# Antibody Fv variants against an ASCH domain-containing protein

The target is an ASCH domain-containing protein from unclassified Candidatus Gracilibacteria.

Target sequence: MKNEKKVLTLRICGPGFEKLAKGETKYKYREVKSFWETRLFDKKGNPKEYDEIHIINGYKTTSPKAIFEFGGLEGTEEYNGKTCFKIKLGKMLEIQNYDLGK

Starting Fv, numbered sequentially along each chain: VH: QVQLVQSGAEVKKPGASVKVSCKGSGYTFFVYIMHWVRQAPGQRLEWIGEIDPFTGEPRYNQKFKGRVTLTVDISASTAYMELSSLRSEDTAVYYCARTGEVGMAMGIWGQGTLVTVSS VL: DVVMTQSPLSLPVTPGEPASISCRSSQSVLQKFFGNRLNWYLQKPGQSPQLLIYGASNRASGVPDRFSGSGSGTDFTLKISRVEAEDVGVYYCMQGYIIPDTFGQGTKVEIK

Co-folded model of the target and the binder:
Amino acid sequence: MKNEKKVLTLRICGPGFEKLAKGETKYKYREVKSFWETRLFDKKGNPKEYDEIHIINGYKTTSPKAIFEFGGLEGTEEYNGKTCFKIKLGKMLEIQNYDLGK
Amino acid sequence: QVQLVQSGAEVKKPGASVKVSCKGSGYTFFVYIMHWVRQAPGQRLEWIGEIDPFTGEPRYNQKFKGRVTLTVDISASTAYMELSSLRSEDTAVYYCARTGEVGMAMGIWGQGTLVTVSS
Amino acid sequence: DVVMTQSPLSLPVTPGEPASISCRSSQSVLQKFFGNRLNWYLQKPGQSPQLLIYGASNRASGVPDRFSGSGSGTDFTLKISRVEAEDVGVYYCMQGYIIPDTFGQGTKVEIK
Repeated sequence: MKNEKKVLTLRICGPGFEKLAKGETKYKYREVKSFWETRLFDKKGNPKEYDEIHIINGYKTTSPKAIFEFGGLEGTEEYNGKTCFKIKLGKMLEIQNYDLGK
Repeated sequence: QVQLVQSGAEVKKPGASVKVSCKGSGYTFFVYIMHWVRQAPGQRLEWIGEIDPFTGEPRYNQKFKGRVTLTVDISASTAYMELSSLRSEDTAVYYCARTGEVGMAMGIWGQGTLVTVSS
Repeated sequence: DVVMTQSPLSLPVTPGEPASISCRSSQSVLQKFFGNRLNWYLQKPGQSPQLLIYGASNRASGVPDRFSGSGSGTDFTLKISRVEAEDVGVYYCMQGYIIPDTFGQGTKVEIK
């Protein structure tokens, strides 16, 4: 109960998980909308601090999952025609339910 | 369409409690913060607090902390505000209000619930 | 608490004329990422408040373009370029930056 890690969870679908699993992905993007505003910022508008960011490829308990240090929010930029939050992935700590080429 | 529908008017005696409900429809309930605001007759709007339905975490105006409890029932798409130890100065219209799509502003408002506290 | 001060508190107008409402906060409401956490609401007679402007200058969905907001930091203005009969009611500014959220006193806009 004590010393619980603060985790930001992102769910993705599709082929980008392989690049992420190889450590080649530095950033994830989420459209600026109410849900992500409240996940990424406290009431005063200061960025929330997380210990880890978990990337899950799918919606099943057996979905591939990669765990990174939370690299922070680096502001916003245009991504795929939308204004998005730019979220940095830190060091990859663990990968689950995924075969790294073996 | 997006709607917030509140429970009906209440008449209470001093010292009692009241619990106002706010049912959301037409949207995914946990995605948006729910605020509570009141307006006493002839007075300005006054913020009571907010609750994040995704985490269940409330934040309160300290003026009301200790007397107000904000909760949600996600399965019912309903937020609740309970105000205890009622006084005559708590007579007001109580509103729930949901954030809009961006900017964290109170974009969608319920119809209001009149709470009257009299001996 | 952040004190929000509106001026004027009563604003009689003739339809078709411009109107301007001032809002001043006792502390800056400019936040680095979100900008000015300053909103404007209209409460028409007998109705719930409705959002007009968020972030000092952005019109909410469905709000006519005769409404505009401006200002930064502590000094803000809502303008109505040509007042219509449906615009009567009480206008409130509100800051959402420093807990607790606080509203101004209101400006009652009424026809003539």

Nothing here is measured in a lab: the structures and the effect of each substitution are computed predictions.

## CDR-H2 and CDR-H3 at the target helix

Trial 1 changes heavy Phe54 to Leu, and computed binding stays about level. In CDR-H2, Phe54 rests against target Phe35 and Arg39, and Leu reaches the same residues. An aromatic ring therefore seems optional if another sizeable hydrocarbon fills the space. The starting Fv remains the working design, on which the next trial builds.

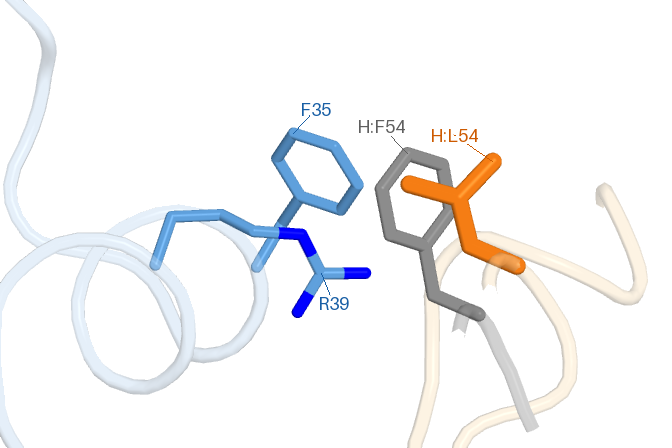
Heavy Phe54 to Leu beside target Phe35 and Arg39, with the old side chain gray, the new one orange and target residues blue. Dashes in these pictures mark polar contacts in a single prediction; only those that persist from model to model count as bonds in the text.

In trial 2, heavy Glu101 to Leu ranks far lower. This CDR-H3 glutamate makes a main-chain hydrogen bond with the backbone of target Ser34, while the Leu variant cannot be placed reliably on the target. Leucine has the same backbone groups, so that bond alone does not explain the drop.

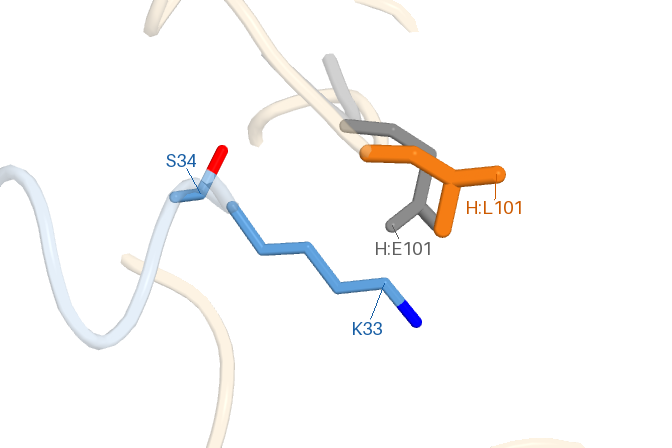
Heavy Glu101 to Leu, with target Lys33 and Ser34.

Trial 3 combines heavy Glu101 to His with light Arg37 to Asp, and the predicted effect is strongly negative. Beforehand, heavy Glu101 bonds to target Ser34 and light Arg37 only grazes target Lys43; afterwards, the arrangement is uncertain. One substitution removes a negative charge and the other reverses a positive one, and either could be responsible.

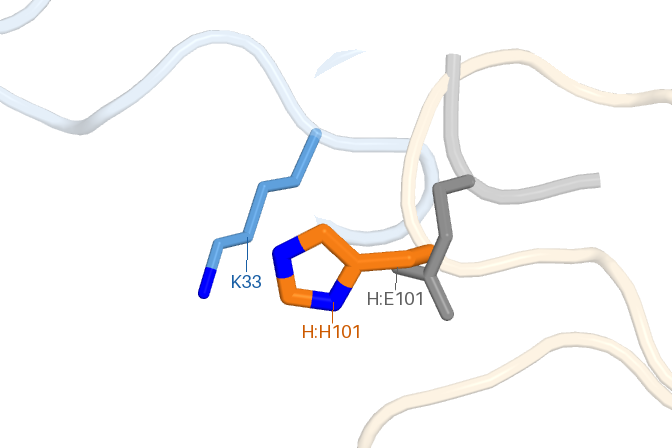
Heavy Glu101 to His, shown with target Lys33.

Heavy Phe54 to Glu, in trial 4, is predicted to diminish binding. Glutamate might look like a partner for target Arg39, but no dependable pose emerges to support that pairing. The ring of target Phe35 and the carbon stem of Arg39 probably suit a nonpolar neighbour better. The working design is still the starting Fv.

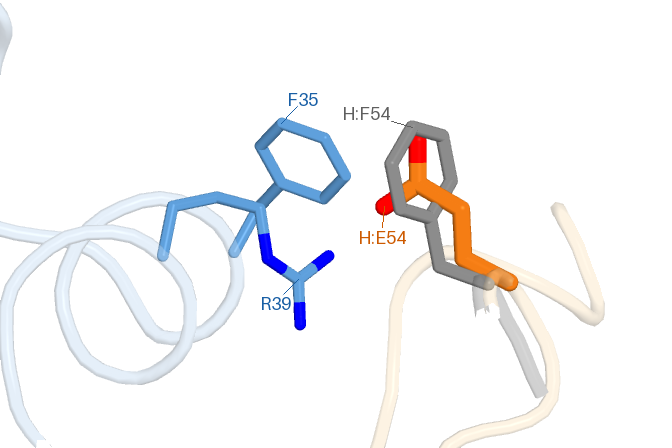
Heavy Phe54 to Glu laid onto the earlier design's pose, near target Phe35 and Arg39.

## CDR-H1 and CDR-L1 around target Phe35 and Glu37

Trial 5 takes heavy Val31 to Glu, and computed binding goes up. Both side chains lie against target Phe35; glutamate can offer its methylene groups to a ring while leaving its charge in water. Elsewhere, light Arg37 gains a salt bridge to target Glu37 and heavy Met104 meets target Ser34, while heavy Ile33 eases off target Thr38 and heavy Gly103 loses its backbone hydrogen bond to target Glu37. The benefit may come from this wider resettling. Heavy Glu31 enters the working design.

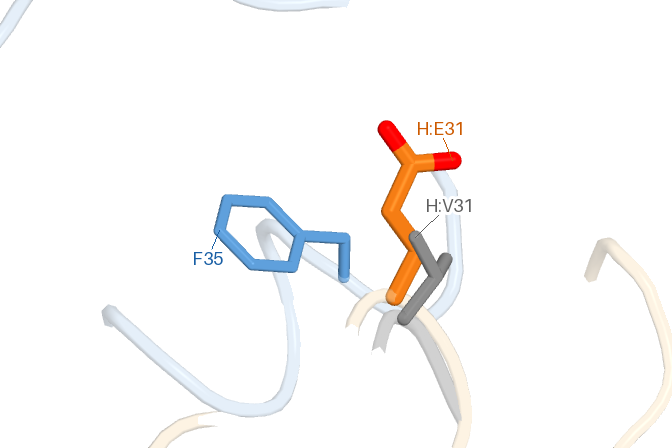
Heavy Val31 to Glu next to target Phe35.

With heavy Glu31 to Thr and light Arg37 to Phe, trial 6 ranks far lower. The replaced residues touched target Phe35 and paired with target Glu37, respectively, and the variant's own contacts are too uncertain to read. Phenylalanine cannot form a salt bridge, a plausible cost that cannot be separated from the effect of threonine.

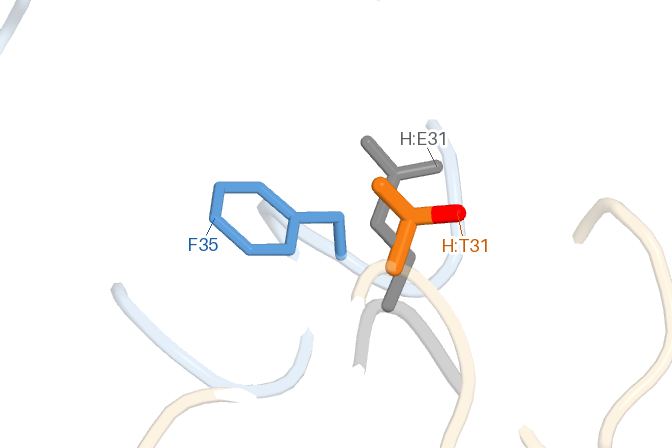
Heavy Glu31 to Thr, with target Phe35.

Trial 7 pairs heavy Glu31 to Ile with light Phe34 to Val, and computed binding falls sharply. In the working design, heavy Glu31 meets target Phe35, and the light Phe34 ring spans target Glu37, Phe41 and Phe85. Valine is probably too small to cover that patch, although the variant has no trustworthy pose and isoleucine may contribute. Neither this pair nor the previous one is kept.

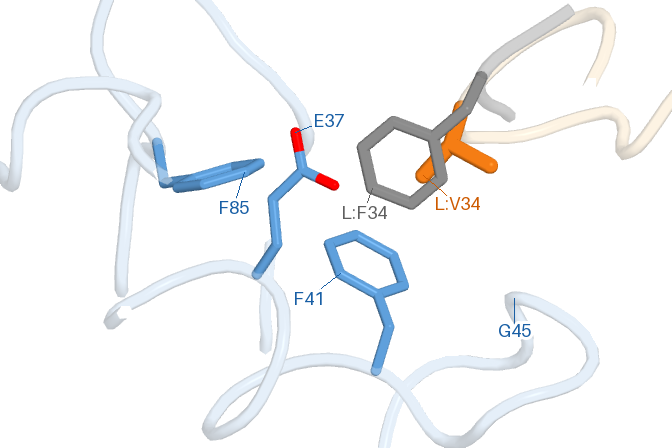
Light Phe34 to Val among target Glu37, Phe41, Gly45 and Phe85.

## CDR-L3 and target Lys44

Light Ile98 to Glu, in trial 8, has a roughly neutral predicted effect. Isoleucine has no consistent contact with the target, whereas glutamate forms a salt bridge with target Lys44. An exposed ion pair may repay little more than the cost of displacing water from its charges. The working design keeps Ile at this step.

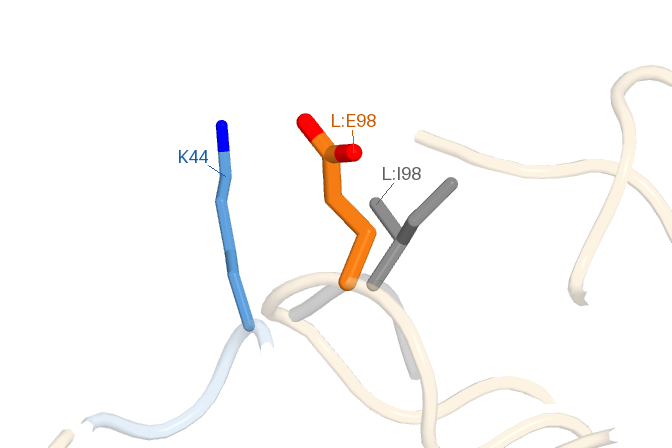
Light Ile98 to Glu beside target Lys44.

Trial 9 changes light Phe34 to Arg and light Tyr97 to Asn, which together are predicted to diminish binding greatly. The phenylalanine covered target Glu37, Phe41 and Phe85, and the tyrosine lay along target Lys44. No reliable arrangement is found for their polar replacements. Lost aromatic packing is a likely cause, with the share of each position unknown, and the pair is dropped.

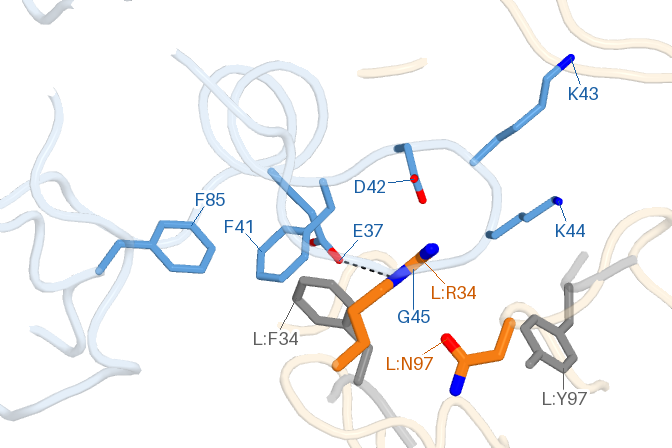
Light Phe34 to Arg and light Tyr97 to Asn, with target Glu37, Phe41 through Gly45, and Phe85.

## The heavy chain around target Thr38 and Arg39

In trial 10, heavy Phe54 to Trp ranks lower. The larger ring stays against target Arg39 but gives up target Phe35, while heavy Ile33 and Met104 settle onto target Thr38. The indole may be too bulky to sit as phenylalanine does, and the added packing apparently does not compensate.

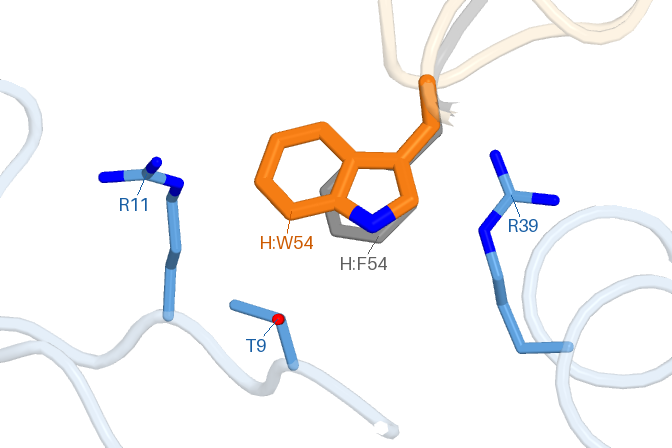
Heavy Phe54 to Trp, with the old binder laid onto the new pose and target Thr9, Arg11 and Arg39 drawn.

Trial 11 tries heavy Phe54 to Tyr, and the predicted effect is negative. Tyrosine keeps the contacts with target Phe35 and Arg39, so local packing offers no explanation. Farther away, light Arg37 loses its salt bridge to target Glu37 and heavy Met104 leaves target Ser34, as the starting contacts of heavy Ile33 and Gly103 return. Taken with Leu, Glu and Trp, this suggests that the position prefers a moderately sized side chain without polar atoms.

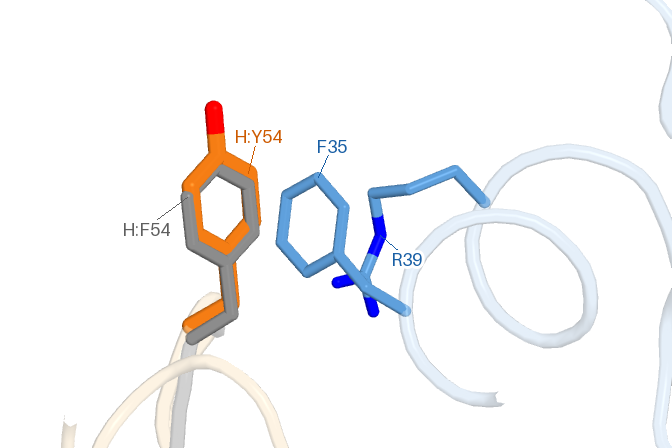
Heavy Phe54 to Tyr alongside target Phe35 and Arg39.

Heavy Ile33 to Trp and heavy Phe54 to Val come together in trial 12, and computed binding goes down steeply. Where isoleucine only brushed target Thr38, tryptophan presses against it and forms a hydrogen bond. Valine, however, keeps target Arg39 without reaching Phe35. Light Phe34 also shifts from target Phe85 to Gly45, and the light Arg37 salt bridge disappears. These losses may outweigh the new contacts, though neither substitution is tested alone. The working design remains that of trial 5.

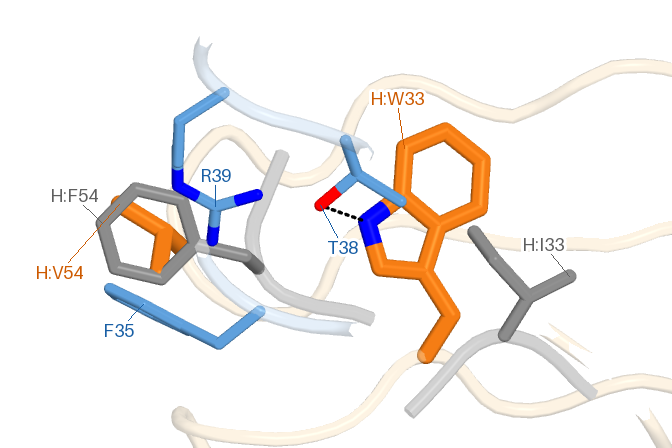
Heavy Phe54 to Val and heavy Ile33 to Trp, with target Phe35, Thr38 and Arg39.

## The target's Phe41–Gly45 loop and adjoining helix

Trial 13 changes heavy Ile33 to Thr and light Gln31 to Ala, a combination predicted to boost binding. Threonine, like isoleucine, only skims target Thr38. Light Gln31 hydrogen-bonded to the backbone of target Lys43 and lay against Lys44 and Gly45; alanine loses the bond and retains only a glancing touch.

At the helix, heavy Glu31 gains a backbone hydrogen bond with target Phe35, and heavy Tyr32 and Thr99 take over from heavy Gly100 and Met104 at target Ser34. The smaller side chains may let the Fv seat more comfortably, but neither can be credited alone. Both join the working design.

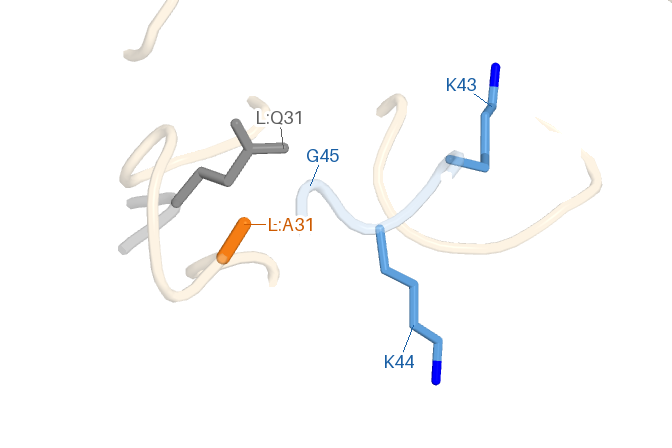
Light Gln31 to Ala near target Lys43, Lys44 and Gly45.

In trial 14, light Lys32 to Gly with light Ile98 to Glu ranks higher. Light Lys32 had only marginal contact with target Asn46, and glycine now sits loosely by target Lys44 and Gly45. Glutamate turns a faint contact with target Lys44 into a salt bridge. Nearby, light Ala31 closes onto target Lys44 and light Phe33 gains a backbone hydrogen bond with target Gly45, though heavy Met104 leaves target Glu37.

Light Glu98 alone was neutral in trial 8, so glycine's flexibility may help CDR-L1 approach the target loop. The background has also changed since then, which leaves the credit open. Both substitutions are carried forward.

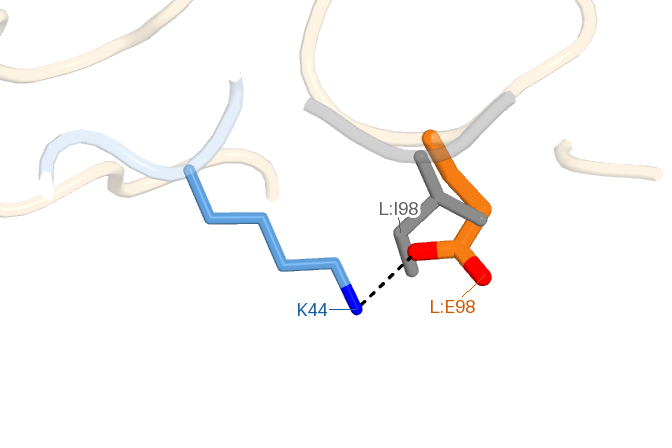
Light Ile98 to Glu, shown with target Lys44.

Trial 15 combines heavy Phe54 to Tyr with light Phe34 to Val, and computed binding goes down. Tyrosine again holds target Phe35 and Arg39. Valine keeps target Phe41 but no longer reaches Glu37 or Gly45, and the backbone bond from light Phe33 to target Gly45 is lost. Poorer coverage probably matters, but tyrosine was unfavorable by itself in trial 11, so the drop cannot be assigned to valine. Neither is kept.

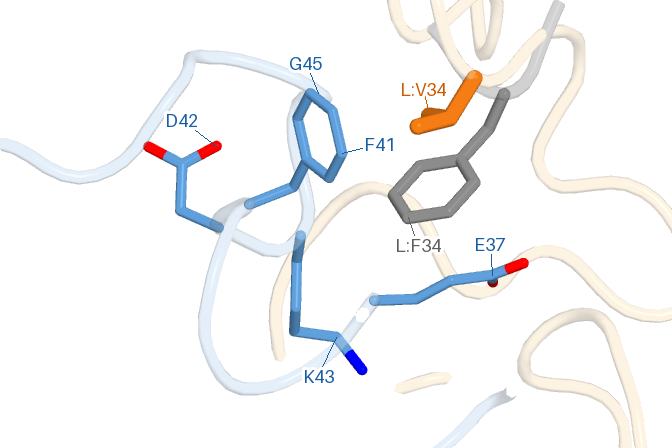
Light Phe34 to Val, with target Glu37, Phe41, Asp42, Lys43 and Gly45.

Heavy Met106 to Phe, in trial 16, leaves the ranking essentially unchanged. Neither side chain makes lasting contact with the target from this CDR-H3 position, which may explain the tolerance. Light Gly96 gains a backbone hydrogen bond to target Lys43 without evident benefit, and the working design retains Met.

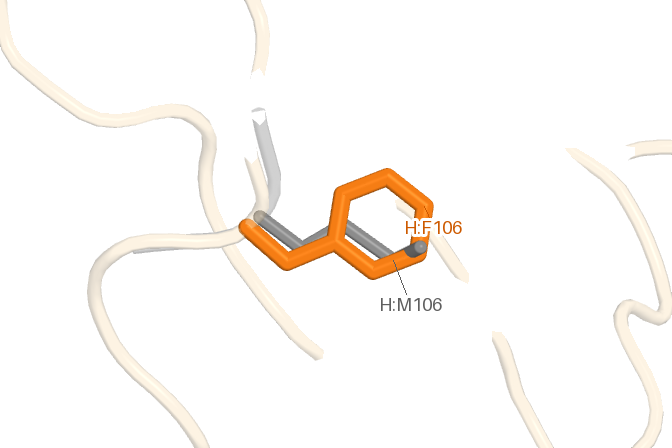
Heavy Met106 to Phe, with no target residue close enough to be drawn.

## What the target wants from a binder

The best design overall comes from trial 14 and ranks far higher than the start, with a confidently predicted interface. It carries heavy Glu31 and Thr33 and light Ala31, Gly32 and Glu98.

Final Fv: VH: QVQLVQSGAEVKKPGASVKVSCKGSGYTFFEYTMHWVRQAPGQRLEWIGEIDPFTGEPRYNQKFKGRVTLTVDISASTAYMELSSLRSEDTAVYYCARTGEVGMAMGIWGQGTLVTVSS VL: DVVMTQSPLSLPVTPGEPASISCRSSQSVLAGFFGNRLNWYLQKPGQSPQLLIYGASNRASGVPDRFSGSGSGTDFTLKISRVEAEDVGVYYCMQGYEIPDTFGQGTKVEIK

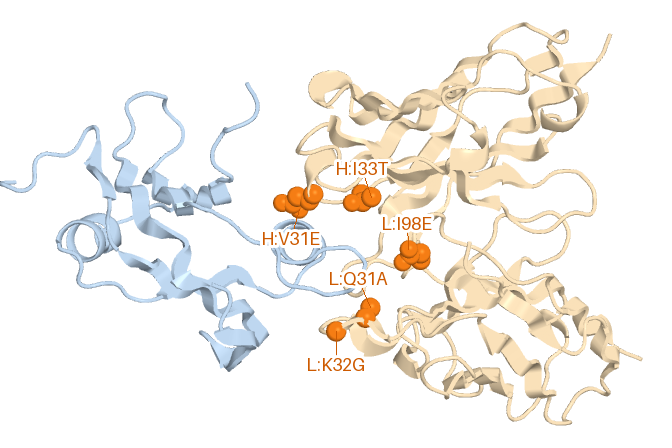
The whole final complex, with the target pale blue, the binder pale orange and side chains that differ from the start as orange spheres.

At the helix, the predictions favor surrounding target Phe35 with heavy Phe30, Glu31 and a medium-sized hydrocarbon at heavy position 54, either Phe or Leu. Heavy Asp52 supplies the charge partner for target Arg39. Target Ser34 is held by heavy Tyr32, Thr99 and the backbone of Glu101.

At the loop, they favor acidic and nonpolar partners for the lysines. Target Lys43 pairs with heavy Glu50 and light Asp101 and rests on light Ile99, while target Lys44 pairs with light Glu98 and lies along light Tyr97. Aromatic rings at light positions 33 and 34 cover the patch around target Phe41. Small residues at light 31 and 32 and heavy 33 are also favored, though tested only in combinations.

The predictions argue against Glu, Tyr or Trp at heavy 54 and against replacing heavy Glu101. On the weaker evidence of paired substitutions, they also disfavor giving up heavy Glu31 or light Phe34, Arg37 and Tyr97. An added salt bridge or hydrogen bond does not by itself assure better computed binding.